The binder covers a mostly helical surface, edged by loops and a short stretch of strand, on a cyclic nucleotide-binding domain-containing protein from Bacteroidota. All structures and effects described here come from computational prediction, and real binding may differ.

Target sequence: MKSLLEHISRFVALDNYETDKLSHFGKLLLLKKKDFLWKEGQICRAQYFVIKGCLRLYYLNEKGQEQITQFAIENWWIADIRSLDMRQPSVFHLQAVENSEVLSLDIDSMNQLLEAVPRLEKYFRLVQQRAYGATQQRLRFLHSLSKEEQYRQFIQAFPGFTERIPQYMLASYLGFTPEYLSELRKKHAASIS

Starting binder, a 63-residue minibinder: MSRRDRPFTEETLERLEERARRRASPAKAEQIIITLDWVYEQLGESGLMTEREAEEVLDALLR

A model of the two together, with the target as the first chain:
Amino acid sequence: MKSLLEHISRFVALDNYETDKLSHFGKLLLLKKKDFLWKEGQICRAQYFVIKGCLRLYYLNEKGQEQITQFAIENWWIADIRSLDMRQPSVFHLQAVENSEVLSLDIDSMNQLLEAVPRLEKYFRLVQQRAYGATQQRLRFLHSLSKEEQYRQFIQAFPGFTERIPQYMLASYLGFTPEYLSELRKKHAASIS
Amino acid sequence: MSRRDRPFTEETLERLEERARRRASPAKAEQIIITLDWVYEQLGESGLMTEREAEEVLDALLR
């Protein structure tokens, strides 16, 4: 809860009453590595804020291969927005990559919270705008750089993250095969030695 | 308090991108700027990266 309050404070100022009301909403979930919040075919019923850890959102392609579209680490919200809004089965899985602590805020709790603390409307609007912007920049990165440059720059720009996840997940996230990522890792190691 | 603990802001991003344009070829600077834009949107707003850390990222990308 403290990390969420700190994150909110980057966008809006809450008074003591508003802060106290926020503490009454949402459910704290402790997830073990590989636990699912939902699987393909289930409806996403909440938004999740990562207090600690890492979640991934992925789907299975026609060959049964995992295609990771998003990671969420500390201070990120994640959900399948279409499934949440339309009450339709998700095509994604949402899974903990490591032991994680998340806040679950279901639709009814969200609506009650926003009625009790209307200032949070601005917070969520700004957070969603930033999440959308990050997706746009990721797409630009993936379409603009060669795969070799994507790897080189990603490991320099996100070094702590690169070390937190299995390499096959990094390959999936960047759109590489595990074999190609292995080749790029060897090439990079040779170039710095 | 320390200047090194200042957050990675849009103003920081603008300074770093201008430095990339000065220090790298036009093609490499464009690639670095695309990467920094993503880093900013992903980590700057979440509070996961300081100004100092963003400067270190640029230094690494330039090499």
């Amino acid at each position: 809860m403290k990390s969420l309050l700190e994150h909110i404070s980057r966008f809006v100022a809450l008074d003591n009453y508003e802060t106290d009301k926020l503490s009454h909403f949402g459910k704290l979930l402790l997830l073990k590595k590989k636990d699912f919040l939902w699987k393909e075919g289930q409806i996403c019923r909440a938004q999740y804020f990562v207090i600690k850890g890492c979640l991934r959102l992925y789907y299975l392609n026609e060959k049964g291969q995992e295609q990771i579209t998003q990671f969420a680490i500390e201070n990120w919200w994640i959900a399948d927005i279409r499934s949440l809004d339309m009450r339709q089965p998700s095509v994604f899985h949402l899974q903990a990559v490591e032991n994680s602590e998340v806040l679950s805020l279901d639709i009814d709790s969200m609506n009650q919270l926003l009625e009790a603390v209307p200032r949070l409307e601005k917070y969520f609007r700004l957070v969603q705008q930033r999440a959308y912007g990050a997706t746009q920049q990721r797409l630009r990165f993936l379409h603009s750089l060669s795969k070799e440059e994507q790897y080189r720059q990603f490991i320099q720009a996100f070094p702590g993250f690169t070390e937190r996840i299995p390499q096959y997940m990094l390959a999936s996230y960047l759109g590489f095969t595990p074999e190609y990522l292995s080749e790029l890792r060897k090439k990079h190691a040779a170039s710095i030695s | 308090m320390s200047r090194r603990d200042r957050p990675f802001t849009e103003e920081t991003l603008e300074r770093l991108e201008e430095r990339a344009r000065r220090r790298a070829s036009p093609a490499k600077a464009e690639q670095i700027i695309i990467t920094l834009d993503w880093v900013y949107e992903q980590l700057g707003e979440s509070g996961l990266m300081t100004e100092r850390e963003a400067e270190e990222v640029l230094d690494a990308l330039l090499r």

The binder lays its second helix along this surface, with further contacts from the following loop and third helix. Mutations are always in the binder, and each design is compared with its parent, the best design up to that point.

Introduced together, p.Ala27Arg, p.Glu41Phe and p.Ser46His are predicted to be neutral for binding. On the second helix, Phe41 keeps the glutamate's contacts with target Gly133 and Ala134 but trades Gln137 for Arg130. In the loop, His46 retains the serine's contacts with target Asn75 and Trp76 and adds a hydrogen bond to His7. Position 27 has no lasting contact as either residue. The extra contacts bring no net gain, and the parent stays.

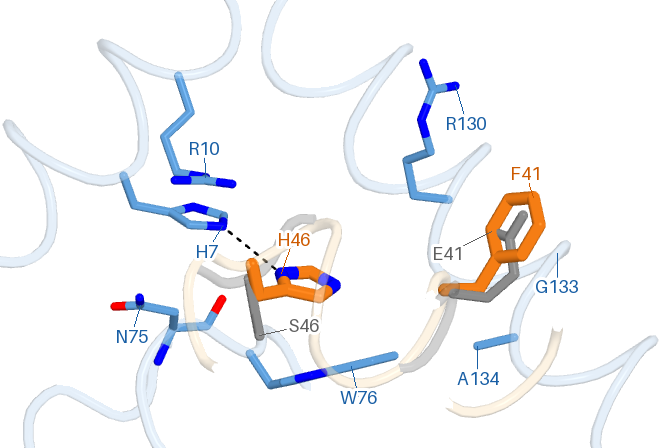
Binder p.Glu41Phe and p.Ser46His near target His7, Trp76, Arg130 and Ala134, with old side chains gray, new ones orange and target residues blue. Each close-up shows one of several predicted models, with close polar atoms joined by dashes; the text goes by what most predictions agree on, which may be fewer bonds.

The combination p.Ile34Val, p.Gln42Tyr and p.Leu48Ile is evaluated next, and the computed call is strongly unfavorable. The model cannot place this binder reliably, so its contacts are unknown. In the parent, Ile34 rests on target Arg140, Phe141 and Leu145, Gln42 on Trp76 and Phe158, and Leu48 on Ile73 and Glu74. Valine may underfill the first site, or tyrosine crowd the second.

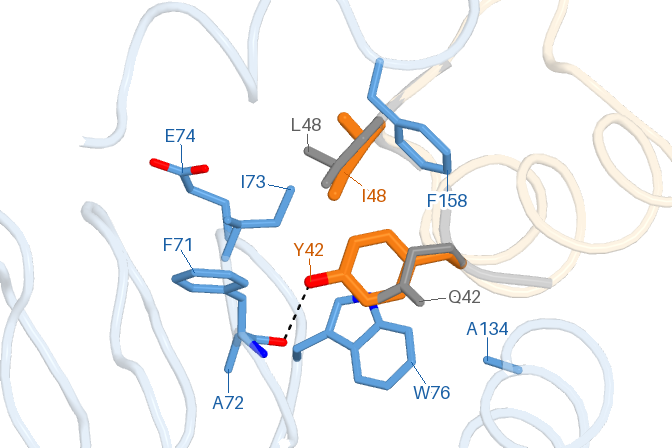
Binder p.Gln42Tyr and p.Leu48Ile with target Ile73, Glu74, Trp76 and Phe158.

Against the parent, p.Ile34Glu, p.Asp37Ser and p.Gly47Asp are predicted to leave a far poorer binder, with no dependable binding mode. Glu34 would bring charge to a largely nonpolar patch, and Ser37 cannot keep the aspartate's salt bridge to target Arg140. Loop residue Gly47 only grazes target Arg10, though its flexibility may matter.

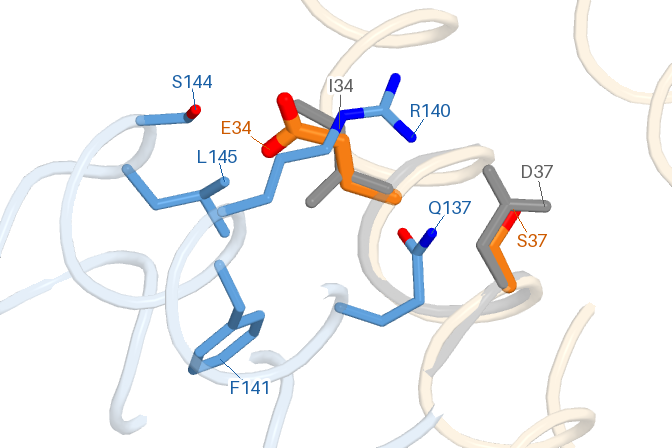
Binder p.Ile34Glu and p.Asp37Ser, laid onto the parent's pose, with target Gln137, Arg140, Phe141 and Leu145.

According to the prediction, the variant with p.Ile34Asp, p.Trp38Tyr and p.Val57Leu binds much worse than the parent. Its placement is uncertain. Binder Trp38 normally sits among target Gln137, Arg138, Phe141, Phe154, Phe158 and Tyr173, a pocket that tyrosine probably fills less well. Asp34 again replaces hydrocarbon with charge, while Leu57 enlarges a third-helix residue that touches target Ala157.

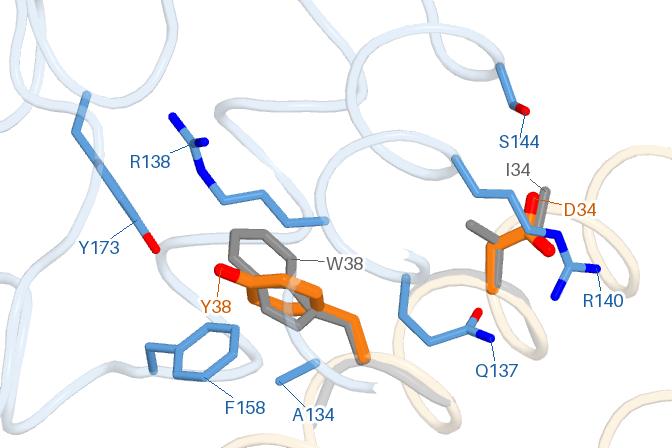
Binder p.Trp38Tyr and p.Ile34Asp, laid onto the parent's pose, with target Arg138, Arg140, Phe158 and Tyr173.

Made together, p.Asp37Ser, p.Glu41Asp and p.Leu43Thr are a large predicted setback, and no trustworthy complex emerges. The design gives up the charge paired with target Arg140, shortens the side chain lying over Gly133 and Ala134, and shrinks the one against Phe158. All three new residues also favor helices less, which may unsettle the second helix.

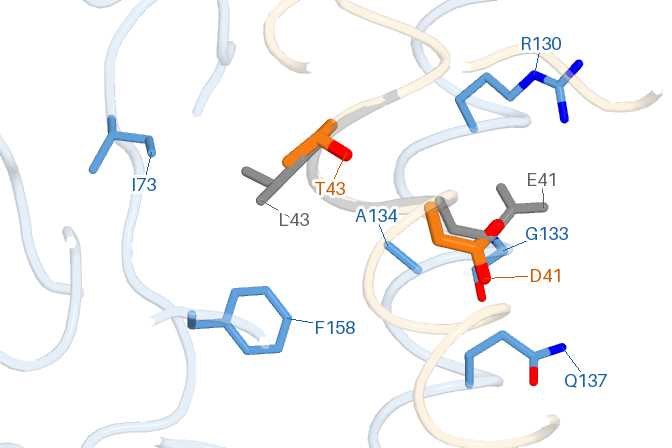
Binder p.Glu41Asp and p.Leu43Thr, laid onto the parent's pose, with target Gly133, Ala134, Gln137 and Phe158.

For p.Glu41Phe, p.Glu45Asp and p.Ser46His, the computed call is favorable. Phe41 now spans target Arg130, Gly133, Ala134 and Gln137, where the small glycine and alanine plausibly leave room for a flat ring. Asp45 preserves the glutamate's salt bridge to target Arg130, and His46 again bonds to His7. This differs from the first design only in having Asp45 and keeping Ala27, and the contacts do little to explain the gap. It becomes the parent.

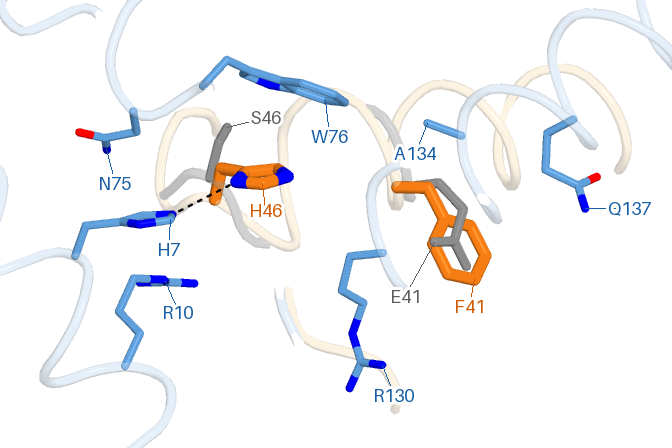
Binder p.Glu41Phe and p.Ser46His with target His7, Asn75, Trp76, Arg130, Ala134 and Gln137.

Relative to this parent, p.Ile33Phe, p.Phe41Leu and p.Leu61Ile are expected to leave a poorer binder. Leu41 reaches only target Gly133 and Ala134, losing Arg130 and Gln137, and position 33 loses its faint contact with Arg140. Binder Asp37 also loses its salt bridge, and Ile34 its contact with target Leu145. These losses seem to outweigh what Ile61 gains at target Arg152 and Gln156.

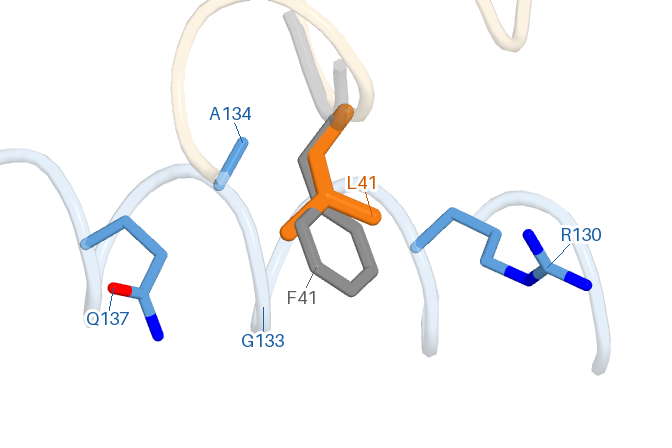
Binder p.Phe41Leu with target Arg130, Gly133, Ala134 and Gln137.

The model has the variant with p.Glu30Arg, p.Gln31Val and p.Leu48Asn binding better than the parent. Asn48 exchanges leucine's packing for hydrogen bonds to target Asn75 and the backbone of Glu74, suggesting that this edge suits a polar group. Val31 keeps target Leu145 and adds Gln153, while Arg30 just brushes Ser144. Binder Lys28 no longer sits close to the like-charged target Arg152, although binder Gly44 and Asp45 lose backbone bonds to Arg10. All three mutations are carried forward.

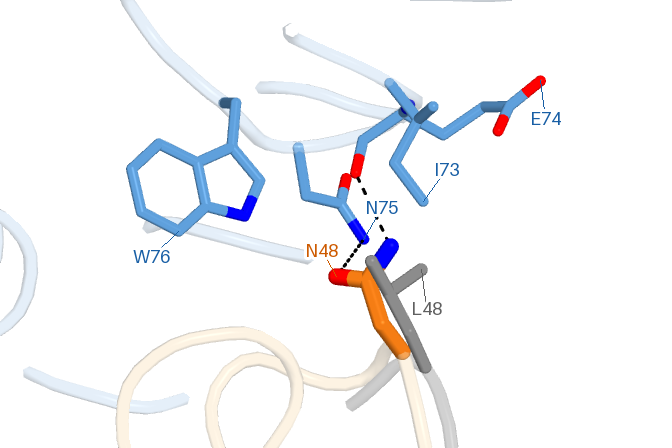
Binder p.Leu48Asn with target Ile73, Glu74, Asn75 and Trp76.

Introduced into this binder, p.Val31Arg, p.Phe41Tyr and p.His46Ala are a neutral change in predicted binding. Arg31 gives up target Gln153 but forms a salt bridge with Glu149. Tyr41 keeps the phenylalanine's contacts except target Arg130. Ala46 also loses Arg130, yet still touches Phe11 and holds the backbone hydrogen bonds to His7 and Arg10, so the histidine ring appears dispensable here. The parent stays.

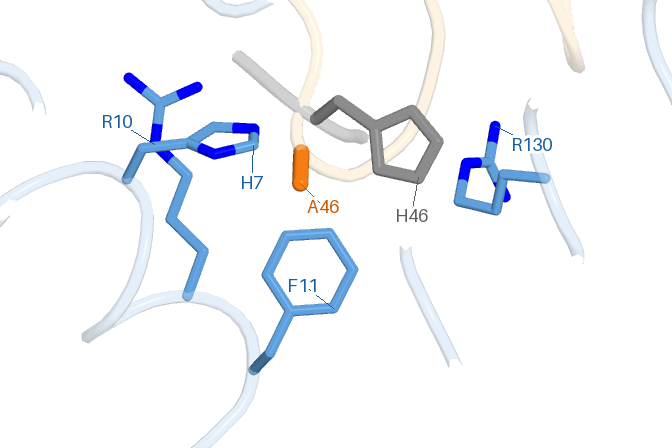
Binder p.His46Ala with target His7, Arg10, Phe11 and Arg130.

With p.Val39Asp, p.Tyr40Asn and p.His46Ser, the computed call is strongly unfavorable, and the binder's position is unresolved. Asp39 puts charge where valine meets target Phe158, and Asn40 removes a ring that skims Arg130. Since earlier designs accommodate serine or alanine at 46, the two helix mutations are the likelier cause.

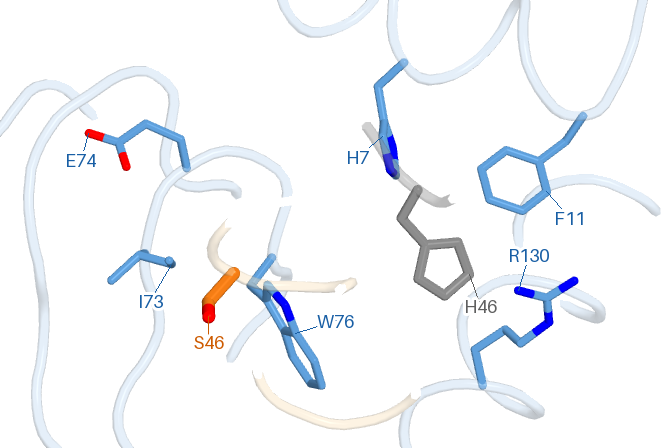
Binder p.His46Ser, laid onto the parent's pose, with target His7, Phe11, Trp76 and Arg130.

Against the parent, p.Glu10Lys, p.Leu43Tyr and p.Leu61Glu are predicted to leave a much weaker binder, without a credible docked structure. Tyrosine may fit poorly where Leu43 meets target Phe158, and glutamate replaces a leucine resting on Gln153 and Gln156. Binder Glu10, on the first helix, has no persistent target contact, so any effect there is probably indirect.

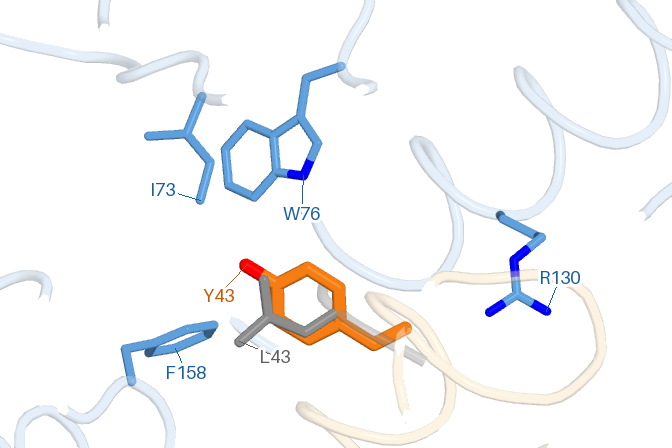
Binder p.Leu43Tyr with target Ile73, Trp76, Arg130 and Phe158.

According to the prediction, the variant with p.Trp38Ser, p.Val39Trp and p.Tyr40Asp binds far worse, and its orientation is unreliable. Serine would leave the aromatic pocket nearly empty. A tryptophan at 39, beside target Phe158, points in another direction around the helix and is unlikely to refill it. Asp40 also removes the ring near target Arg130.

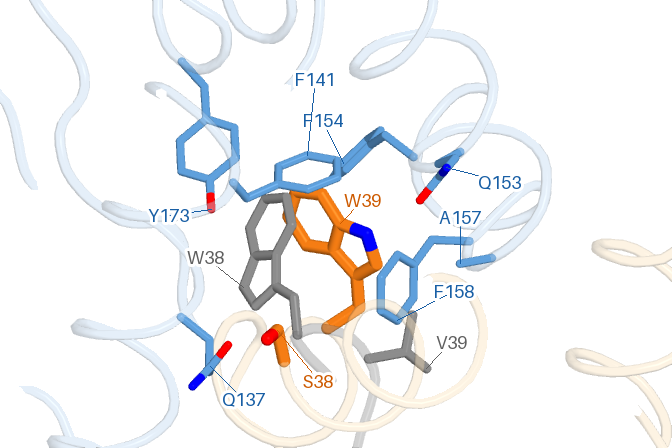
Binder p.Trp38Ser and p.Val39Trp with target Phe141, Phe154, Phe158 and Tyr173.

Together, p.Trp38Phe, p.Asn48Phe and p.Leu61Ile are a setback for modelled binding. Phe38 still contacts target Arg138 and the three phenylalanines but misses Gln137 and Tyr173, consistent with a pocket sized for the larger ring. Phe48 swaps both of the asparagine's hydrogen bonds for packing against target Ile73, and Ile61 loses Gln153.

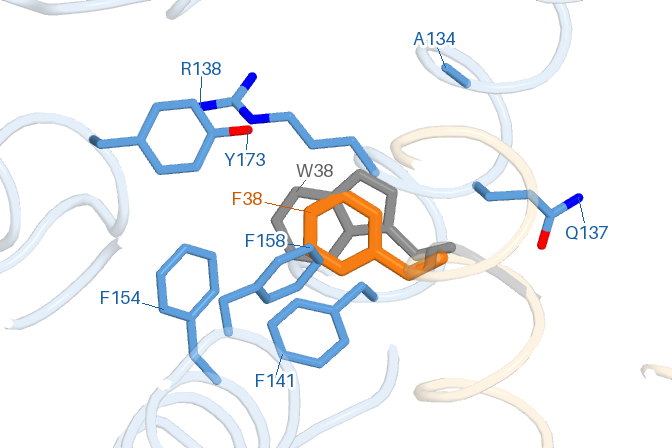
Binder p.Trp38Phe with target Gln137, Arg138, Phe141, Phe154, Phe158 and Tyr173.

The set p.Ile32Ala, p.Phe41Pro and p.His46Gly receives a strongly unfavorable computed call, with no convincing fit to the target. Proline removes the ring covering target Gly133 and Ala134 and probably distorts the second helix. Glycine may loosen the loop beside target Phe11, while Ile32 has only a marginal contact with Gln153 to lose.

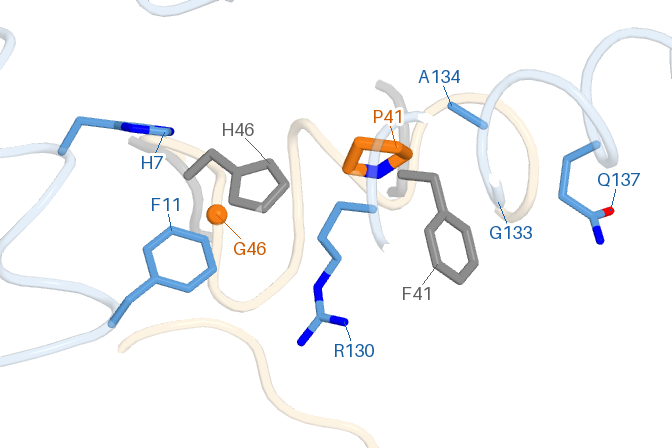
Binder p.His46Gly and p.Phe41Pro with target His7, Phe11, Arg130, Gly133 and Ala134.

Compared with the parent, p.Arg4Ala, p.Ala27Arg and p.Gln42Glu are predicted to leave a better binder. Unlike alanine, Arg27 reaches the target, forming a salt bridge with Glu149 and a hydrogen bond to the backbone of Ser144. It makes neither in the first design, so its reach seems to depend on context. Glu42 stays against target Trp76 and gains Ala134, but loses Phe158 and its backbone bond to Trp76. Position 4 remains off the interface. Elsewhere, binder Tyr40 settles against target Arg130, and Asn48 bonds to Arg10 in place of Glu74. All three mutations are kept.

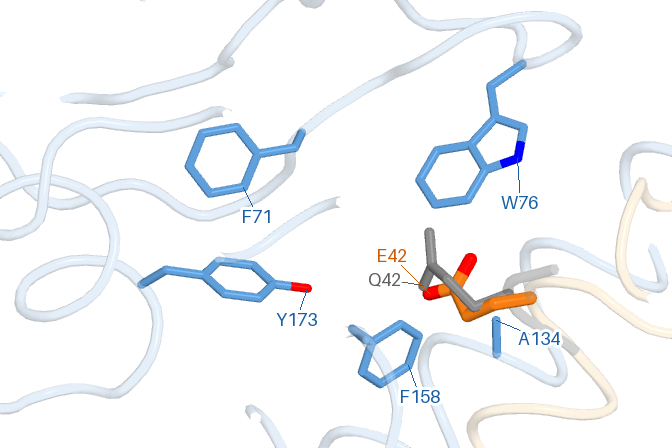
Binder p.Gln42Glu with target Trp76, Ala134, Phe158 and Tyr173.

This last design is the best overall, with a confidently modelled interface and much better predicted binding than the start.

Final binder: MSRADRPFTEETLERLEERARRRASPRKARVIIITLDWVYFELGDHGNMTEREAEEVLDALLR

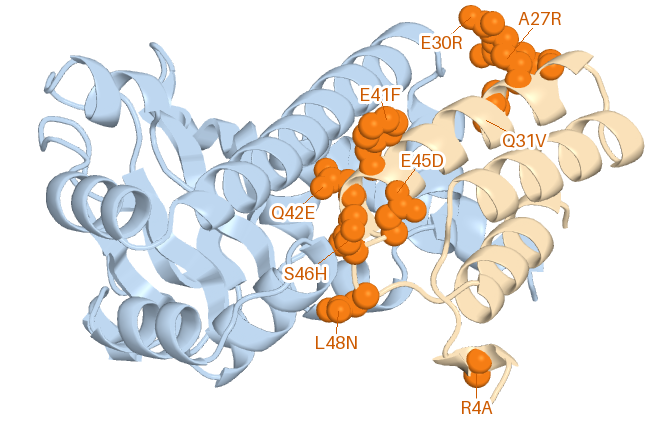
The final complex, with the target pale blue, the binder pale orange and side chains that differ from the start as orange spheres.

Because the mutations come in groups, preferences at single positions are inferences. The predictions favor a second helix anchored by binder Trp38 in the pocket lined by target Phe141, Phe154, Phe158 and Tyr173. Nonpolar Ile34, Val39 and Leu43 flank it, an aromatic ring at 41 covers target Gly133 and Ala134, and Leu61 adds support from the third helix.

Around this core, they favor complementary polar groups: acids at binder 37 and 45 for target Arg140 and Arg130, an arginine within reach of target Glu149, and asparagine at 48 beside target Asn75. Position 46 appears more tolerant, bonding largely through its backbone. The changes to avoid are smaller residues at 38, charge at 34 or 39, loss of the acid at 37, and proline within the binding helix.